The starting design was a 122-residue nanobody modelled against a gamma-glutamylcyclotransferase AIG2-like domain-containing protein from the TACK group.

Target sequence: MPGVDIWYFAFGSNMSTRRMKKAIGHWNDARRAILRGYEAGFFSYSQQWGCGVLDLVEREGANVPGVAYLIDDERANVLDRYEGVPSIARRLHVRVEVEGLGEVDAYTYVMVDRRKFVQPSKAYLDSLVSGLREWGYGERVEEILRRARSPGS

Starting nanobody: QVQLVESGGGLVQAGGSLRLSCAASGSTSSIFFMGWYRQAPGKQRELVAVINTDGNIFYADSVEGRSTISSDNAKNTVYLQLSSLKPEDTAVYYCNAREMIDSDFPDYKDYWGQGTQVTVSS

Computed backbone of the complex, before any changes:
Amino acid sequence: MPGVDIWYFAFGSNMSTRRMKKAIGHWNDARRAILRGYEAGFFSYSQQWGCGVLDLVEREGANVPGVAYLIDDERANVLDRYEGVPSIARRLHVRVEVEGLGEVDAYTYVMVDRRKFVQPSKAYLDSLVSGLREWGYGERVEEILRRARSPGS
Amino acid sequence: QVQLVESGGGLVQAGGSLRLSCAASGSTSSIFFMGWYRQAPGKQRELVAVINTDGNIFYADSVEGRSTISSDNAKNTVYLQLSSLKPEDTAVYYCNAREMIDSDFPDYKDYWGQGTQVTVSS
């Protein structure tokens, strides 16, 4: 039976299609996307990674590069389990500008417990940088690495 | 396979200090962080502190400023120094290690010690 498809906006390690394939196996579409009105930073500890990971805060005039994946409900529920919904993460409803499609309704994950700054590991940063480069966001890498070195950068 | 052995627990008076140790043995080359959790009677297990292979450290708010985690890589051992102990720190303290199975996906395996009891008397 056909499921209801939804857009999932990935801005962290899930930009890697290799990671997404291992996590959920399939998506119906994947495109570059921009989330406006938010800033990405290292405000959250991930028990999965043992380090700080990228999260979102509202910030007028800022934007976050990522990937919009079109997935069915079952795949979204698999991701919920991987992300630790509802106690570790929650779904956040957003509108994202998807390359070739304009603005769409989507969801993303944000962490429940927020801190001023939590330092990421080299392993996490390598995963994040790899995803950014896969999708042609190489110009964004230096900014993310600067934010990984200090709070509020 | 990784085995974790905790030591250093015991009975201590309020305001005192304890040093917990966790020795890891077996195939430890793929461990990418180790840490301490605790569980008081009737409560859920909670994170205390984590140290990763980069040396980055994270402390739970409840122990910030009263605990220090450190590692001795030559001995595959992680230490948790607890100070200014309070009766609410009474719990079983568990060592945890997480092994990375596949660096391209956060595929991992958790190892747990059997726990060491810390009891803080007033």

All structures were computed, so every effect on binding is a prediction rather than a measurement. Residues are numbered sequentially along each chain, not by an antibody scheme.

The nanobody's CDR3 lay against a basic helical patch: Asp102 paired with target Lys22, Asp104 paired with target Arg18, and Phe105 and Pro106 both touched target Arg19. Binder Phe33 and Arg98 held the target loop running from Gln47 to Gly50. Binder Leu47, Val50 and Phe58 gathered around target Tyr45, and binder Asp61 formed a salt bridge with target Arg115. This design was the first reference.

## Mutant 1: Phe105Tyr

Phe105Tyr left predicted affinity about the same and was not kept. In CDR3, Phe105 had rested against target Arg19, Lys22, Ala23 and Tyr82, whereas the tyrosine lay against target Gln48. That this exchange cost so little suggested the original ring contacts were dispensable.

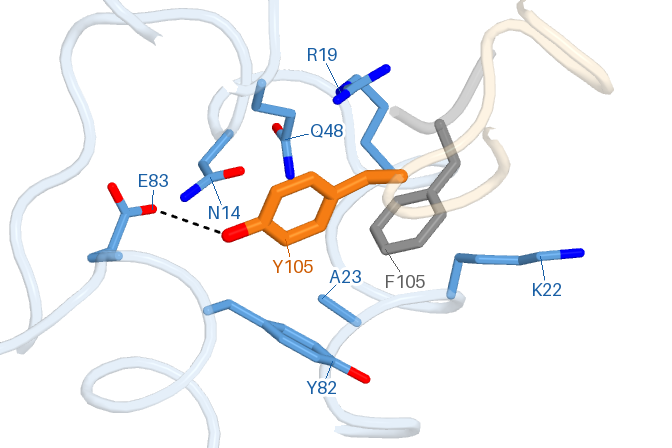
Phe105Tyr, with the old side chain in gray, the new one in orange, and target residues including Arg19, Lys22, Gln48 and Tyr82 in blue. In every panel, a dashed line is a polar contact in that particular model; only those that persist from model to model count as bonds in the text.

## Mutant 2: Asp104Arg

The predicted consequence of Asp104Arg for complex formation was a large loss. The aspartate had made a salt bridge to target Arg18 and a backbone hydrogen bond to target Arg19. The mutant could not be placed reliably, but repulsion between the new arginine and this basic helix was a plausible cause.

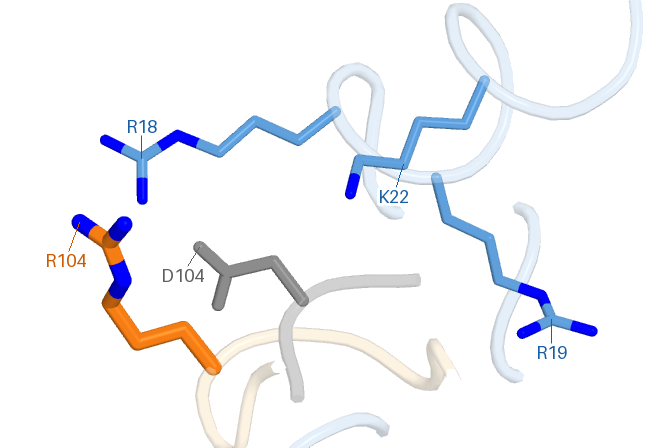
Asp104Arg beside target Arg18, Arg19 and Lys22.

## Mutant 3: Pro106Leu

The computed affinity of Pro106Leu was classed as improved, and it became the reference. Proline had touched target Arg19, Gln48 and Trp49, while leucine kept Arg19 and reached target Lys22 and Tyr82. Binder Phe105 moved from target Lys22 and Ala23 to Trp49. Farther away, binder Asn52 gained a hydrogen bond to the backbone of target Gly50, and binder Glu64 a salt bridge with target Arg115. Releasing proline's backbone constraint may have let the whole nanobody settle differently.

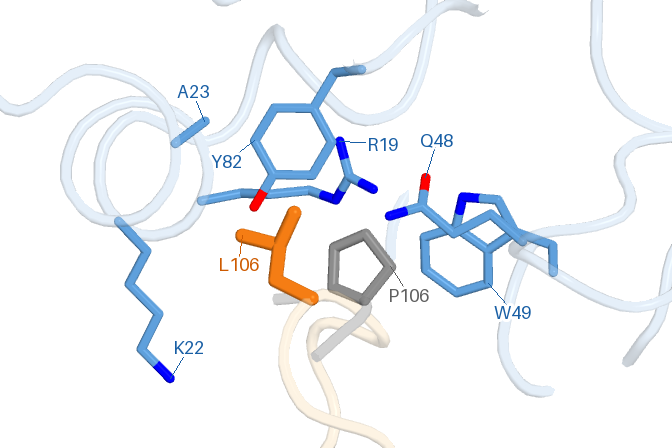
Pro106Leu among target Arg19, Lys22, Gln48, Trp49 and Tyr82.

## Mutant 4: Tyr59Phe

For Tyr59Phe, the predicted binding call was roughly unchanged, and the reference stood. This CDR2 residue bonded to target Arg115 through the backbone, an interaction that needed no hydroxyl and survived. Contacts from binder Phe33 to target Trp49 and from binder Asp102 to target Lys22 lapsed without evident cost.

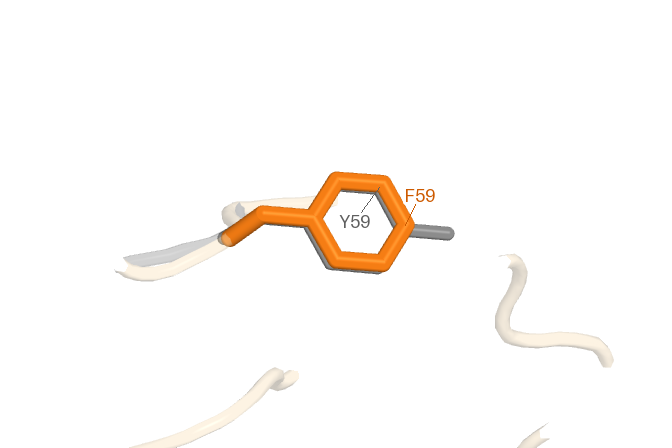
Tyr59Phe, with no target residue near enough to be drawn.

## Mutant 5: Asp104Glu

Judged against the reference, Asp104Glu conferred diminished binding in the model. Aspartate had formed salt bridges with target Arg18 and Lys22 and a backbone hydrogen bond to Arg19. Glutamate engaged only Arg18, and binder Asp102 also lost its bridge to target Lys22. Since the charge was conserved, the extra methylene probably spoiled the fit against the helix.

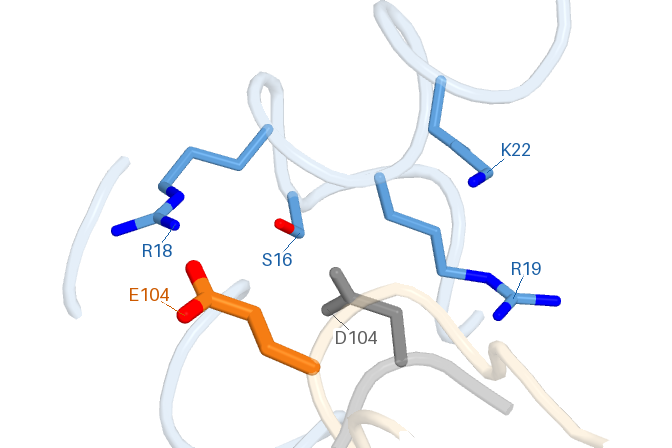
Asp104Glu with target Ser16, Arg18, Arg19 and Lys22.

## Mutant 6: Asn56Gly + Leu106Phe

Together, Asn56Gly + Leu106Phe kept expected affinity about level, and neither was carried forward. Glycine gave up the CDR2 asparagine's contact with target Gln119. Phenylalanine retained leucine's contacts with target Lys22 and Tyr82 and traded Arg19 for Ala23. Both mutations may have been harmless here, or their effects may have cancelled.

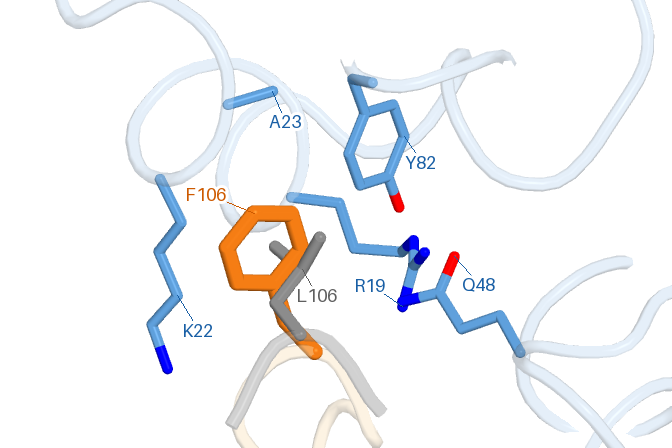
Leu106Phe near target Arg19, Lys22, Ala23 and Tyr82.

## Mutant 7: Phe33Ala + Leu106Met

Phe33Ala + Leu106Met brought a large loss in predicted complex formation. In CDR1, Phe33 had covered target Trp49 and Gly50, but alanine made no lasting contact. Methionine left leucine's place beside target Arg19, Lys22 and Tyr82 for Trp49, while binder Phe105 lost target Trp49 and Ala123. Either the missing ring or the rearranged CDR3 could have been responsible.

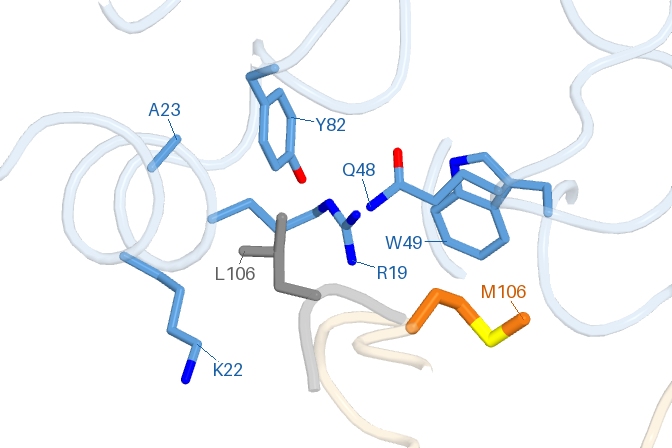
Leu106Met with target Arg19, Lys22, Trp49 and Tyr82.

## Mutant 8: Phe33Val + Phe105Ala

Predicted affinity for Phe33Val + Phe105Ala fell in the improved class, and both joined Pro106Leu in the reference. Valine kept the contact with target Gly50 but released Trp49, which binder Phe32 picked up. Phe105 had touched target Trp49 and Ala123 and made a backbone hydrogen bond to Gln48, whereas alanine sat against target Lys22. Binder Leu106 shifted from target Lys22 to Gln48. Removing bulky rings may have eased crowding around target Trp49, though neither mutation was tested alone.

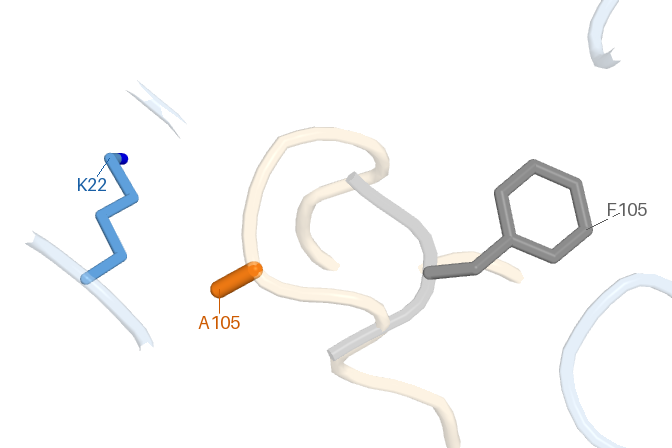
Phe105Ala beside target Lys22, with the old binder laid onto the new pose.

## Mutant 9: Leu106Phe

For Leu106Phe alone, the computed binding call was greatly weakened relative to the reference. The ring kept leucine's contacts with target Gln48 and Trp49 but exchanged Tyr82 for Arg19, and binder Asp104 no longer lay against target Lys22. Phenylalanine had been tolerated alongside Asn56Gly in mutant 6, so its cost probably depended on the surroundings, with the repacked CDR3 less able to accommodate it.

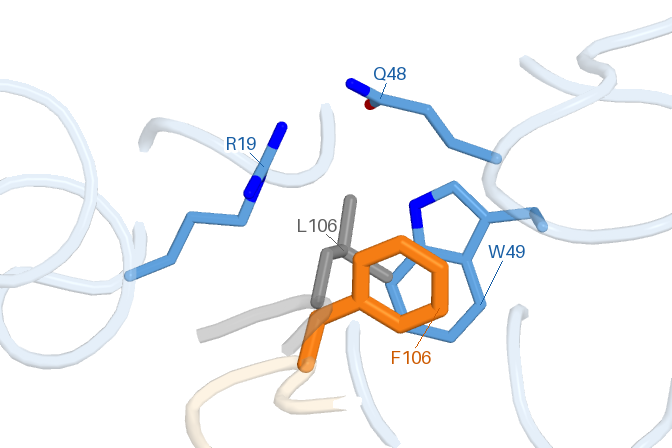
Leu106Phe with target Arg19, Gln48 and Trp49, the old binder superposed on the new pose.

## Mutant 10: Phe32Asp + Phe58Tyr

Compared with the reference, Phe32Asp + Phe58Tyr conferred much poorer predicted binding. Aspartate lost the CDR1 ring's contact with target Trp49. In CDR2, tyrosine preserved the packing against target Tyr45, Arg115 and Val118 and added hydrogen bonds to Asp113 and Arg115. Replacing an aromatic contact with a charge seemed the likelier culprit, although the pair did not separate the effects.

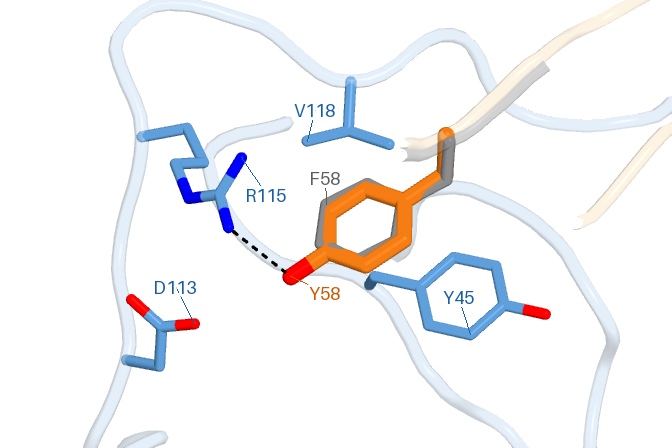
Phe58Tyr among target Tyr45, Asp113, Arg115 and Val118.

## Mutant 11: Arg98Tyr

Arg98Tyr sharply lowered the modelled affinity. At the start of CDR3, arginine had hydrogen-bonded to the backbone of target Gln47. A rigid tyrosine may have been unable to replace that long, flexible donor, but no dependable binding geometry emerged to confirm this.

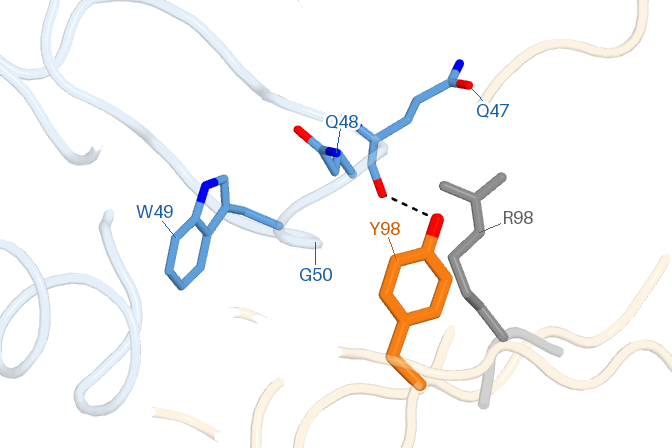
Arg98Tyr by target Gln47, Gln48, Trp49 and Gly50.

## Mutant 12: Tyr59Val + Asp104Val

The consequence of Tyr59Val + Asp104Val was a large predicted loss of binding. Val59 retained the backbone hydrogen bond to target Arg115. Val104 still touched target Arg18 but lacked aspartate's salt bridge there, its backbone bond to Arg19 and its contact with Lys22. Binder Asp102 switched from target Lys22 to Arg18, and binder Glu64 lost target Arg115. The earlier results pointed to position 104, though Val59 may have contributed.

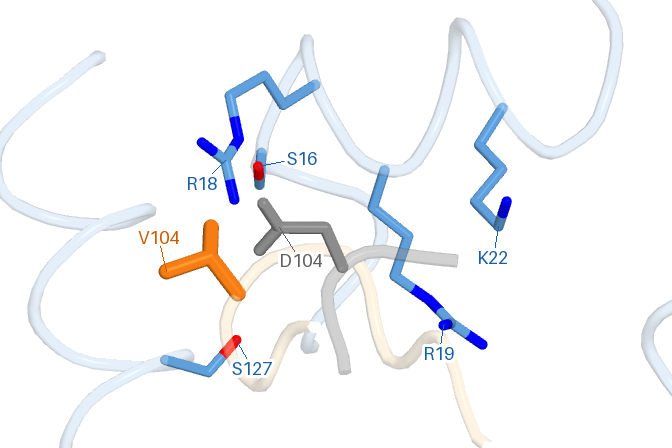
Asp104Val with target Ser16, Arg18, Arg19, Lys22 and Ser127.

## Mutant 13: Ser103Trp

Ser103Trp was classed as improved in predicted affinity and entered the reference. This CDR3 serine had offered a backbone hydrogen bond to target Arg19. Tryptophan instead lay against target Trp49 and Ala123, the surface binder Phe105 had occupied before mutant 8. Covering that nonpolar patch from a different loop position probably explained the gain.

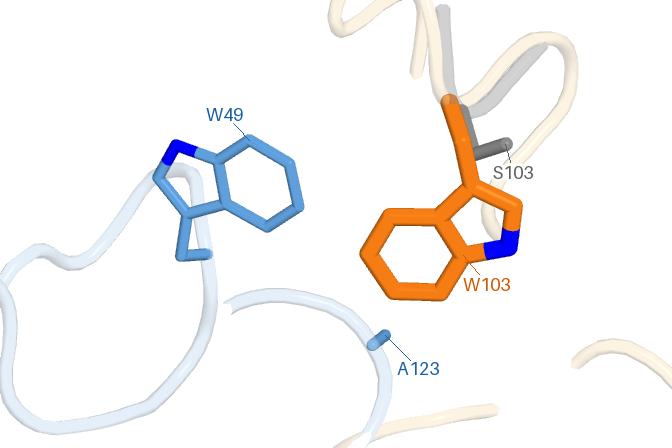
Ser103Trp with target Trp49 and Ala123.

## Mutant 14: Asp104Ile

For Asp104Ile, the predicted binding call was weakened, and the reference stood. Isoleucine touched target Arg18 but gave up the salt bridge, the backbone bond to target Arg19 and the contact with target Lys22. Binder Asp102 also lost its bridge to that lysine. Hydrophobic contact apparently could not replace charge pairing here.

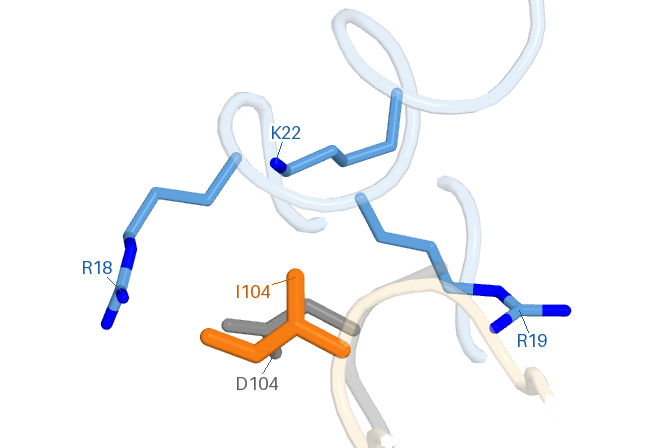
Asp104Ile next to target Arg18, Arg19 and Lys22.

## Mutant 15: Val50Thr + Arg98Met

Judged against the reference, Val50Thr + Arg98Met conferred far weaker computed binding. In CDR2, Val50 had touched target Tyr45, while binder Arg98 had bonded to the backbone of target Gln47. Threonine added polarity at a hydrophobic contact, and methionine removed a hydrogen-bond donor. The mutant's placement was too uncertain to show which mattered.

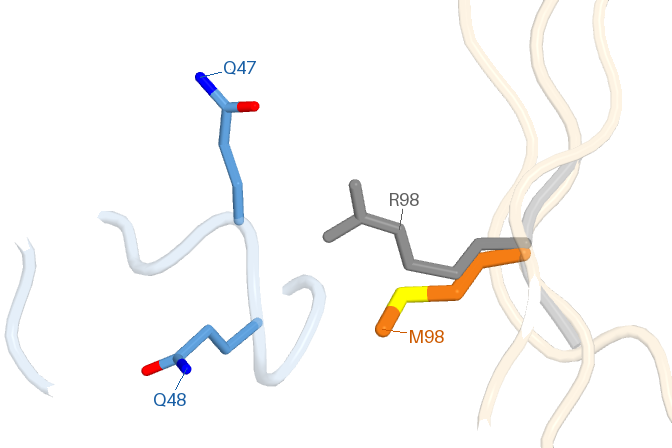
Arg98Met near target Gln47 and Gln48, with the mutant laid onto the earlier design's pose.

## The final design

The best design was mutant 13, carrying Phe33Val + Ser103Trp + Phe105Ala + Pro106Leu. It was predicted to bind far better than the start, and its interface was modelled with confidence.

Final nanobody: QVQLVESGGGLVQAGGSLRLSCAASGSTSSIFVMGWYRQAPGKQRELVAVINTDGNIFYADSVEGRSTISSDNAKNTVYLQLSSLKPEDTAVYYCNAREMIDWDALDYKDYWGQGTQVTVSS

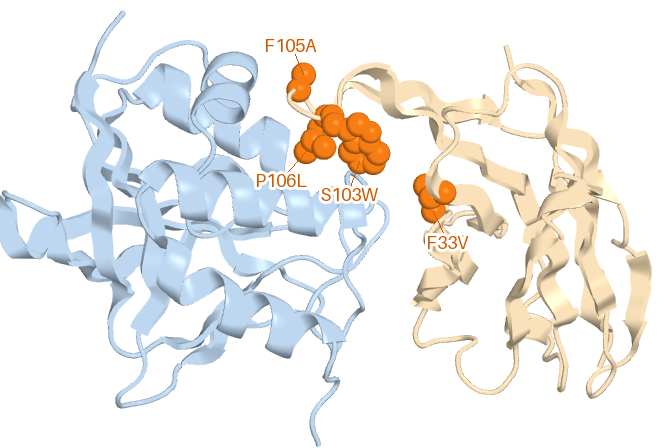
The whole final complex, with the target in pale blue, the binder in pale orange and the side chains that differ from the start as orange spheres.

Opposite the target's Arg18, Arg19 and Lys22, the predictions favored acidic binder residues, Asp102 and especially Asp104. Every replacement at 104 fared worse, even glutamate. Around target Trp49 they favored well-placed hydrophobic groups over sheer bulk: binder Phe32, Trp103 and Leu106, with the smaller Val33 and Ala105 alongside.

The preferred design also kept binder Arg98 as a donor to the backbone of target Gln47, nonpolar binder Leu47, Val50 and Phe58 around target Tyr45, and acidic binder Asp61 and Glu64 beside target Arg115. Of these, only Arg98 was probed alone.

On the binder, the predictions argued against a positive or hydrophobic residue at 104, replacing Arg98, and a ring at 106 once CDR3 had repacked. On the weaker evidence of paired mutations, they also discouraged aspartate at 32, alanine at 33, threonine at 50 and methionine at 106.